Client: The target is the gastric inhibitory polypeptide receptor: MGSSHHHHHHSDYKDDDDKHMETGSKGQTAGELYQRWERYRRECQETLAAAEPPSGLACNGSFDMYVCWDYAAPNATARASCPWYLPWHHHVAAGFVLRQCGSDGQWGLWRDHTQCENPEKNEAFLDQRLILERLQ

The starting nanobody is: QVKLQESGGGLVQPGESLTLSCAVSVRNFSNVPVGWYRQAPGKQREMVASIGFGGDTNYLDSVKGRFTVSRDNTKNTVKLQMNSLKPEDTAIYYCNAPVFTEFSFEDYWGQGTQVTVSS

The predicted pose of the binder on its target:
């Protein structure tokens, strides 16, 4: 397996294309990520099917291909917890996806999932950017 | 680079059928779920159908029994068969794929294809 310790040959062996080159490859395959995604989607749909629709105007509960939204109050920013299927969920468990529910009970076009992104890549990217800025 | 491209839209009469196609250029296509959305003028975009890992499908209630989503993992395509079309099905239809990197979620959309069901 490739690692930060100079060992480029870790594997369960090996070799290793999924481990070194694939999206979602930090100890998991893309297939494992999408299997968890599918379980999350099914749980979302079951939860929404069991929920009582609100009696008044609301944005509809739905799965938006990324995260599960409960019914939401109009004219407000709705929150949904970062989805548990993310490989880095333990870094972002307290974070939220944000979305606007309009005064007409329709979801806005905007969705902000920045709190649910893997902070390890962002930290490495920011460190590199700060180094470049200091050299100027 | 991830790219989605819809085709197959057009003008039809009520009761007719159309087949939409989405060509998806993405790594590990067979694992990536694909959704079909539609947006009528003045309305919000709504999910119509999706097909996920293992071929699991989901449909908007108003299209169940009329629409069928399918995928061909050898051609990297997803199709939406739309039967018994009604005027209320008039919309721009988009395909969408959630694609995850090591660090983030990316939401990819096609440019859309117009479906018009006229009186």
């Amino acid at each position: 397996m490739g690692s930060s310790h100079h060992h480029h040959h870790h594997s369960d062996y090996k070799d290793d294309d999924d481990k070194h080159m694939e999206t979602g490859s930090k100890g998991q395959t893309a297939g494992e990520l999408y299997q968890r995604w599918e379980r999350y989607r099914r749980e979302c749909q079951e939860t929404l099917a069991a929920a009582e629709p609100p009696s008044g105007l609301a944005c509809n509960g739905s799965f938006d291909m990324y995260v599960c939204w409960d019914y939401a109050a109009p004219n407000a920013t709705a929150r949904a917890s970062c989805p548990w299927y993310l490989p880095w969920h333990h870094h972002v468990a307290a974070g939220f996806v944000l979305r606007q529910c309009g005064s007409d009970g329709q979801w806005g076009l905007w969705r902000d999932h920045t709190q649910c992104e893997n902070p390890e890549k962002n930290e490495a990217f920011l460190d590199q950017r700060l180094i470049l800025e200091r050299l100027q | 680079q991830v790219k989605l491209q819809e085709s197959g839209g057009g003008l039809v009469q009520p009761g007719e059928s159309l087949t939409l196609s989405c060509a998806v250029s993405v790594r590990n296509f067979s694992n990536v779920p694909v959704g079909w959305y539609r947006q009528a003028p003045g309305k919000q975009r709504e999910m119509v159908a999706s097909i996920g890992f293992g071929g699991d499908t989901n449909y908007l209630d108003s299209v169940k029994g009329r629409f069928t989503v399918s995928r061909d993992n050898t051609k990297n395509t997803v199709k939406l068969q739309m039967n018994s079309l009604k005027p209320e099905d008039t919309a721009i239809y988009y395909c969408n794929a959630p694609v995850f990197t090591e660090f983030s979620f990316e939401d990819y959309w096609g440019q859309g294809t117009q479906v018009t069901v006229s009186s």

Where do they meet?

Consultant: The binder covers a target helix bearing Y34, W37 and R41, and loops around M65, Y85 and N118. Numbering runs sequentially along each chain, not by an antibody scheme. All structures and binding effects here are computed, not measured.

Client: Call the running best the template. The first trial is P33L/F105L. P33 in CDR1 rests on target Y34 and W37, and F105 in CDR3 on target Y66 and H113. Is affinity gained or lost?

Consultant: A large loss is predicted. No reliable pose emerges, so contacts cannot explain it.

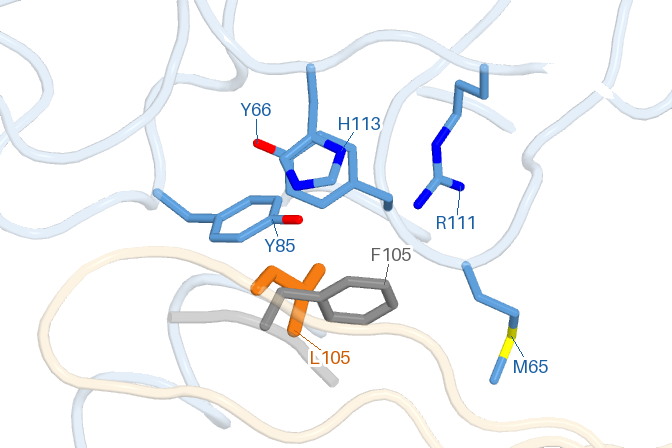
F105L near target Y66 and H113, with the old side chain gray, the new orange and target residues blue. These views use one predicted model apiece and draw its polar contacts as dashes; the discussion ignores those that don't recur across predictions.

Client: Take G52L/F103I. G52 in CDR2 grazes target E38; F103 in CDR3 meets target N118, E120 and K121. Does predicted binding drop?

Consultant: No, it stays about level. L52 leans on target E38, while I103 meets target K121 and N122 and keeps a backbone hydrogen bond to N118, which apparently needs no ring.

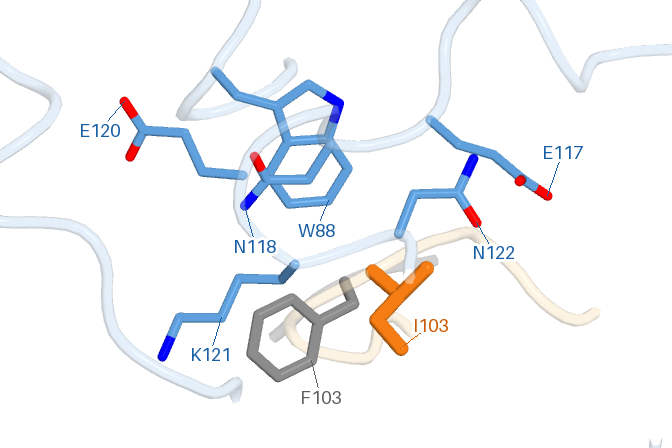
F103I near target N118, K121 and N122.

Client: In P33E/P98V, P33 again goes, along with a CDR3 proline that touches target W37 and M65 and hydrogen-bonds to Y34 through its backbone. Which way does binding move?

Consultant: Steeply downward in the prediction, with no dependable pose. Burying a charge or losing proline rigidity could be responsible.

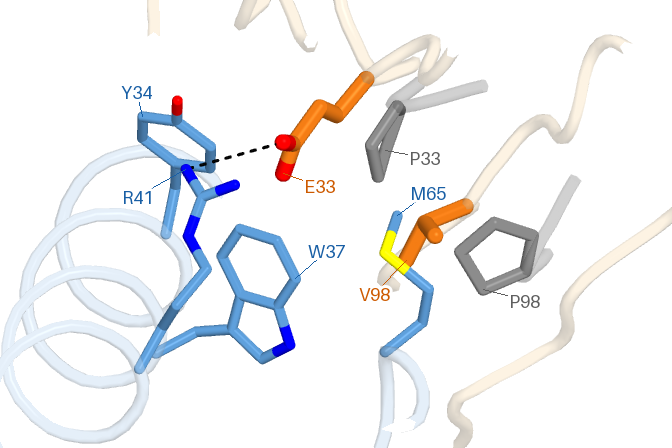
P33E/P98V near target Y34, W37 and M65.

Client: Does D56N/S104G improve or worsen binding? D56 in CDR2 forms salt bridges with target R41 and R42, near E38; S104 in CDR3 hydrogen-bonds to target E117.

Consultant: Neither; it is predicted to be roughly neutral. Those bonds go, and N56 settles against target E38. Relief of charge repulsion may offset the losses.

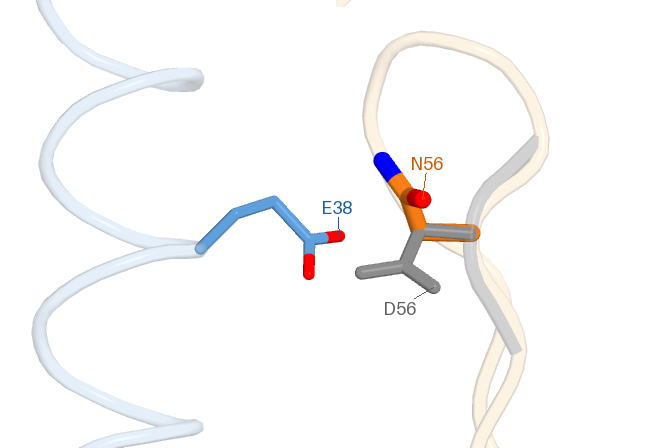
D56N near target E38, with the old binder laid onto the new pose.

Client: F53 in CDR2 lies against target Q35. What does F53G do?

Consultant: It enhances predicted binding and joins the template. G53 makes no lasting contact, but binder framework M47 now reaches target M65. Removing the ring may let the binder seat better.

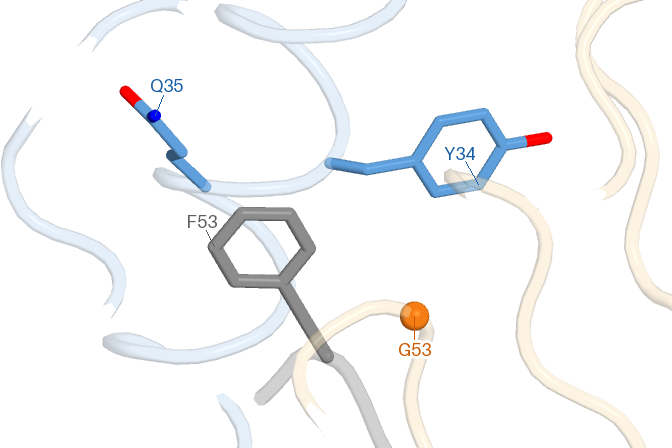
F53G near target Y34 and Q35.

Client: N28 in CDR1 brushes target A30. How would N28Q compare with the template?

Consultant: Its computed affinity is comparable, so the template stands. Q28 finds no stable partner, suggesting a peripheral position.

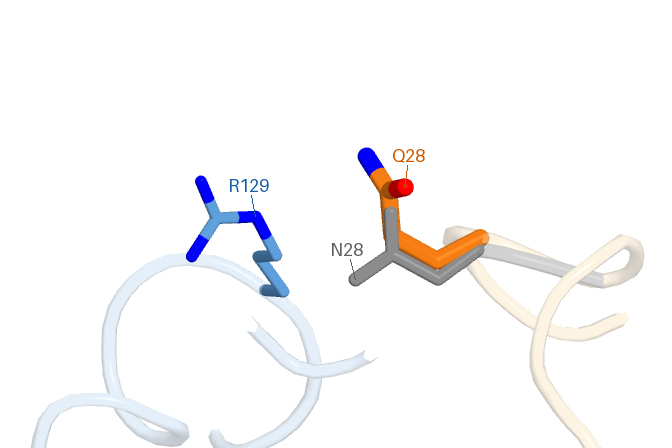
N28Q with target R129, the old binder overlaid on the new pose.

Client: P33N/P98A replaces the prolines contacting target Y34, W37 and M65. Does it gain affinity or lose it?

Consultant: It is predicted to lose heavily. N33 keeps target W37 and A98 keeps target M65, but both let go of Y34, a plausible cause.

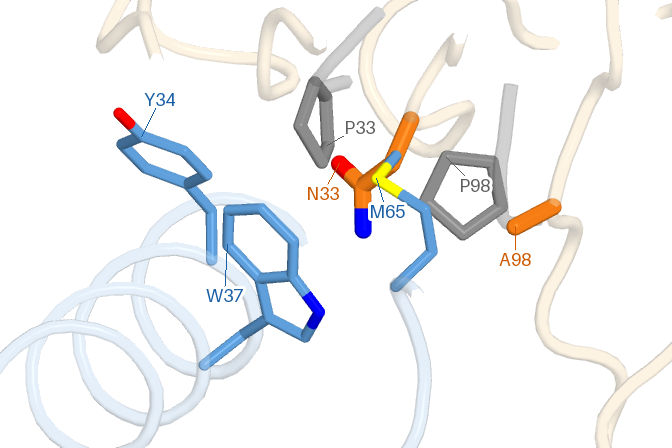
P33N/P98A near target Y34, W37 and M65.

Client: Assume N31Y/D56E. N31 in CDR1 skims target A30, G31 and Y34, while D56 pairs with target R41 and R42. Is binding expected to fall?

Consultant: No, to rise, and both substitutions are kept. Y31 packs against all three residues, and E56 retains the salt bridges while also lying along target R42. Either larger side chain may improve the fit.

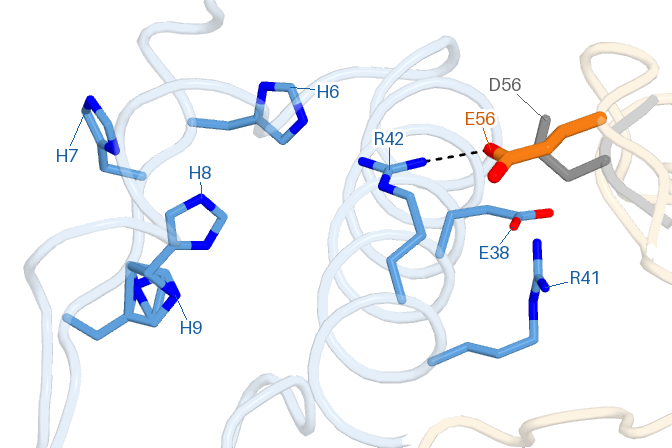
D56E near target E38, R41 and R42.

Client: For S104G/F105P, which direction? S104 hydrogen-bonds to target E117; F105 touches target Y66 and H113, bonding to the latter through its backbone.

Consultant: Modelled binding deteriorates sharply. P105 meets target Y66 and Y85, but both hydrogen bonds vanish, as do some framework contacts. Proline's lack of a backbone NH may contribute.

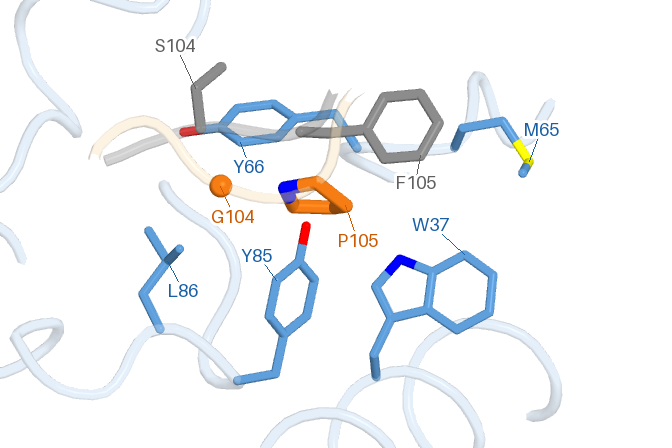
S104G/F105P near target Y66 and Y85, the old binder overlaid on the new pose.

Client: Does P33F/N58D help or hurt? P33 sits on target Y34 and W37, and N58 in CDR2 now only grazes target R41 and Q45.

Consultant: It greatly worsens predicted binding. F33 meets target W37, R41 and M65. D58 gains a salt bridge to target R41 while binder E56 loses its own, so the new bridge may add little.

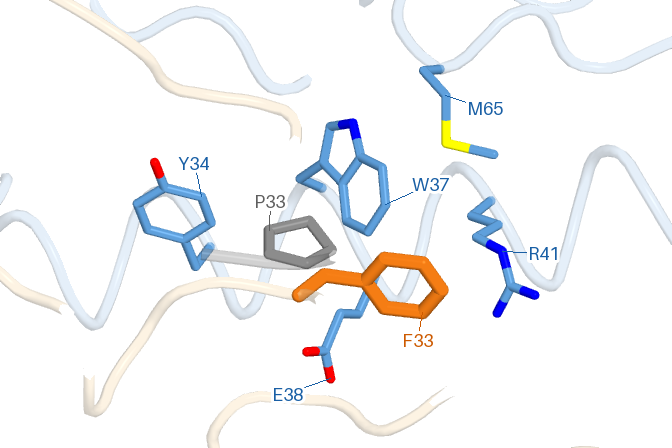
P33F near target W37, R41 and M65.

Client: Explain what V32I/N96L does. V32 in CDR1 contacts target Y34; N96 in CDR3 scarcely reaches target M65.

Consultant: It strengthens computed binding and becomes the template. I32 stays on target Y34, L96 packs against target M65, and binder F100 regains a backbone hydrogen bond to Y34. Leucine probably suits the greasy methionine, though neither substitution is isolated.

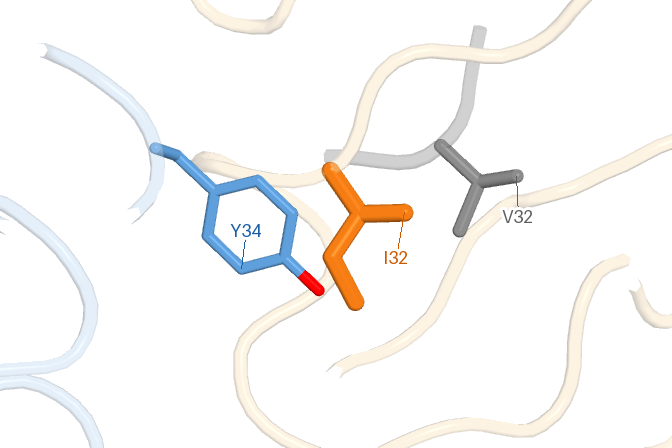
V32I beside target Y34.

Client: S104 now just brushes target W88. How would S104G alone compare?

Consultant: Predicted affinity is lower. G104 also brushes W88, but the pose shifts and binder F105 loses target L86. Glycine may loosen this version of the loop, though it was tolerated earlier alongside D56N.

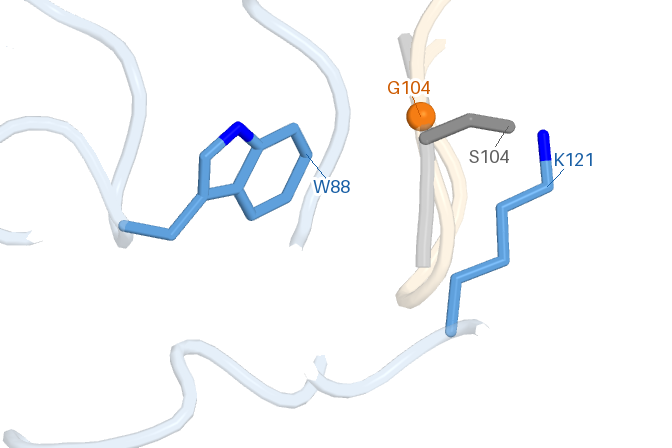
S104G near target W88 and K121.

Client: Next is P33F/F105P. P33 touches target Y34, W37 and M65; F105 nestles among target W37, Y66, Y85 and L86. Gain or loss?

Consultant: A predicted loss. F33 trades target Y34 for R41, and P105 keeps only target Y66, probably leaving that hydrophobic patch underfilled.

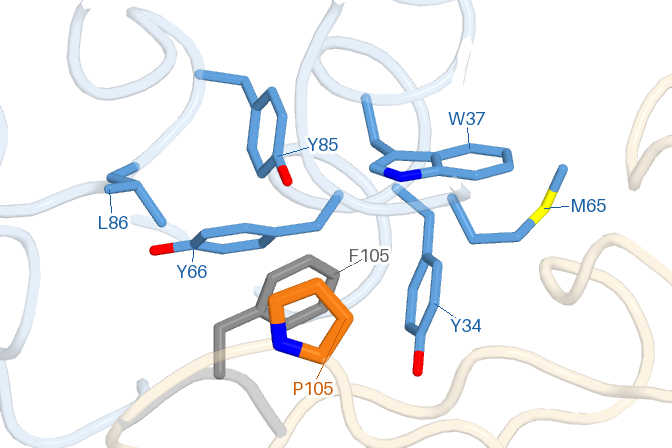
F105P near target W37, Y66, Y85 and L86.

Client: Suppose P33F comes alone, starting from those same contacts. Does binding drop?

Consultant: No, it is predicted to stay about level, and the template is unchanged. F33 again meets target W37, R41 and M65. That implicates F105P in the previous trial and, less surely, N58D earlier.

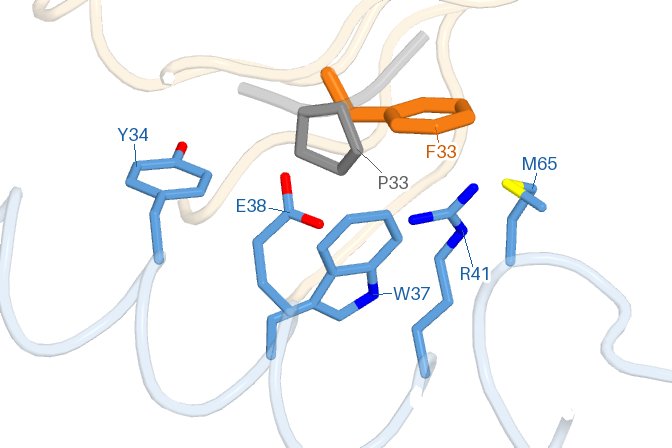
P33F near target Y34, W37, R41 and M65.

Client: And the direction for P33F/G52A? P33 has those same partners, and G52 lightly touches target E38.

Consultant: Upward: modelled binding improves, and both enter the template. F33 packs as before, while A52 grazes target E38 and R41. Since P33F alone is neutral, G52A makes the difference here. Its faint contacts don't explain why; perhaps it steadies CDR2.

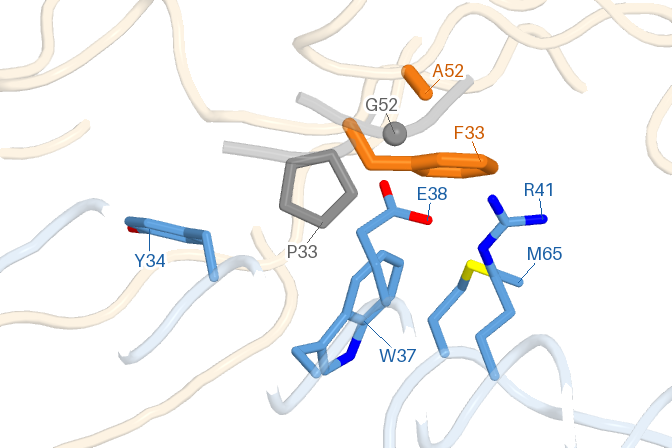
P33F/G52A near target W37, E38, R41 and M65.

Client: S104 still hardly touches target W88. Does S104I improve or worsen binding?

Consultant: The prediction is far worse. I104 gains no grip, and binder Q44 and F103 lose packing on target Q106 and A124, respectively. A branched side chain may distort the loop.

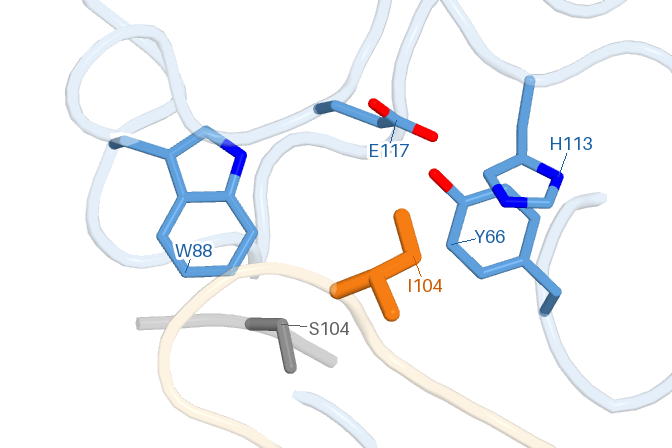
S104I near target W88, H113 and E117.

Client: What does F33V/F100I do? F33 covers target W37, R41 and M65. F100 in CDR3 contacts target M21, L33, Y34, Y85 and P87, with a backbone hydrogen bond to Y34.

Consultant: It severely impairs predicted binding. V33 loses target R41, and I100 touches only target L33, Y85 and W88, without the hydrogen bond. Since a small proline also serves at binder position 33, I suspect F100I more, but it isn't isolated.

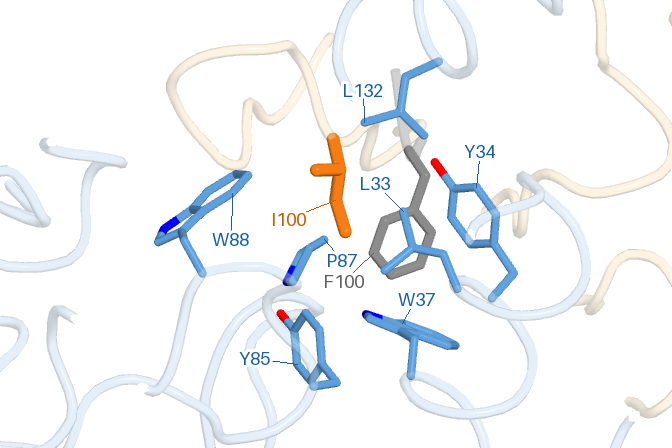
F100I near target L33, Y34, Y85 and W88.

Client: Which design is best overall?

Consultant: The one carrying N31Y/V32I/P33F/G52A/F53G/D56E/N96L, predicted to bind far better than the start: QVKLQESGGGLVQPGESLTLSCAVSVRNFSYIFVGWYRQAPGKQREMVASIAGGGETNYLDSVKGRFTVSRDNTKNTVKLQMNSLKPEDTAIYYCLAPVFTEFSFEDYWGQGTQVTVSS

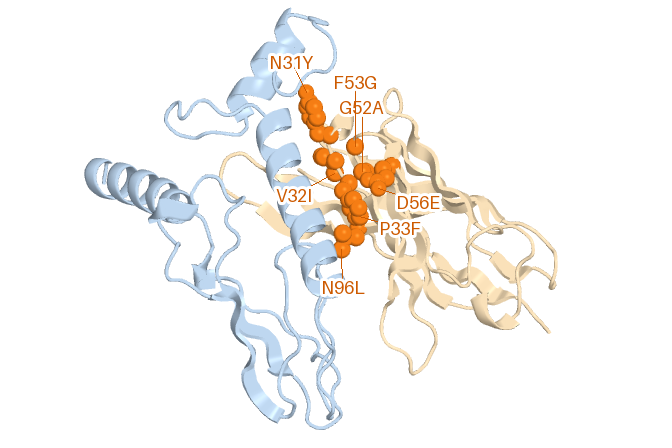
The final complex, with the target pale blue, the binder pale orange and side chains that differ from the start as orange spheres.

Client: What does this target want from a binder?

Consultant: The predictions favor broad hydrophobic coverage. Binder Y31 and I32 lie on target Y34, binder F33 and L96 meet target M65, and the rings of binder F100 and F105 fill the surface around target Y85. Position 33 accepts proline or phenylalanine, and 103 appears to accept isoleucine.

Around that core, they favor small residues in CDR2, namely A52 and G53, and serine at 104 despite its scant contact. Acidic binder E56 and D107 pair with target R42 and R111, although the charge at 56 looks dispensable.

They disfavor glycine or isoleucine at 104 and proline at 105. Removing the ring at 100, replacing P98 or putting a polar residue at 33 also looks risky, though that evidence comes only from paired substitutions.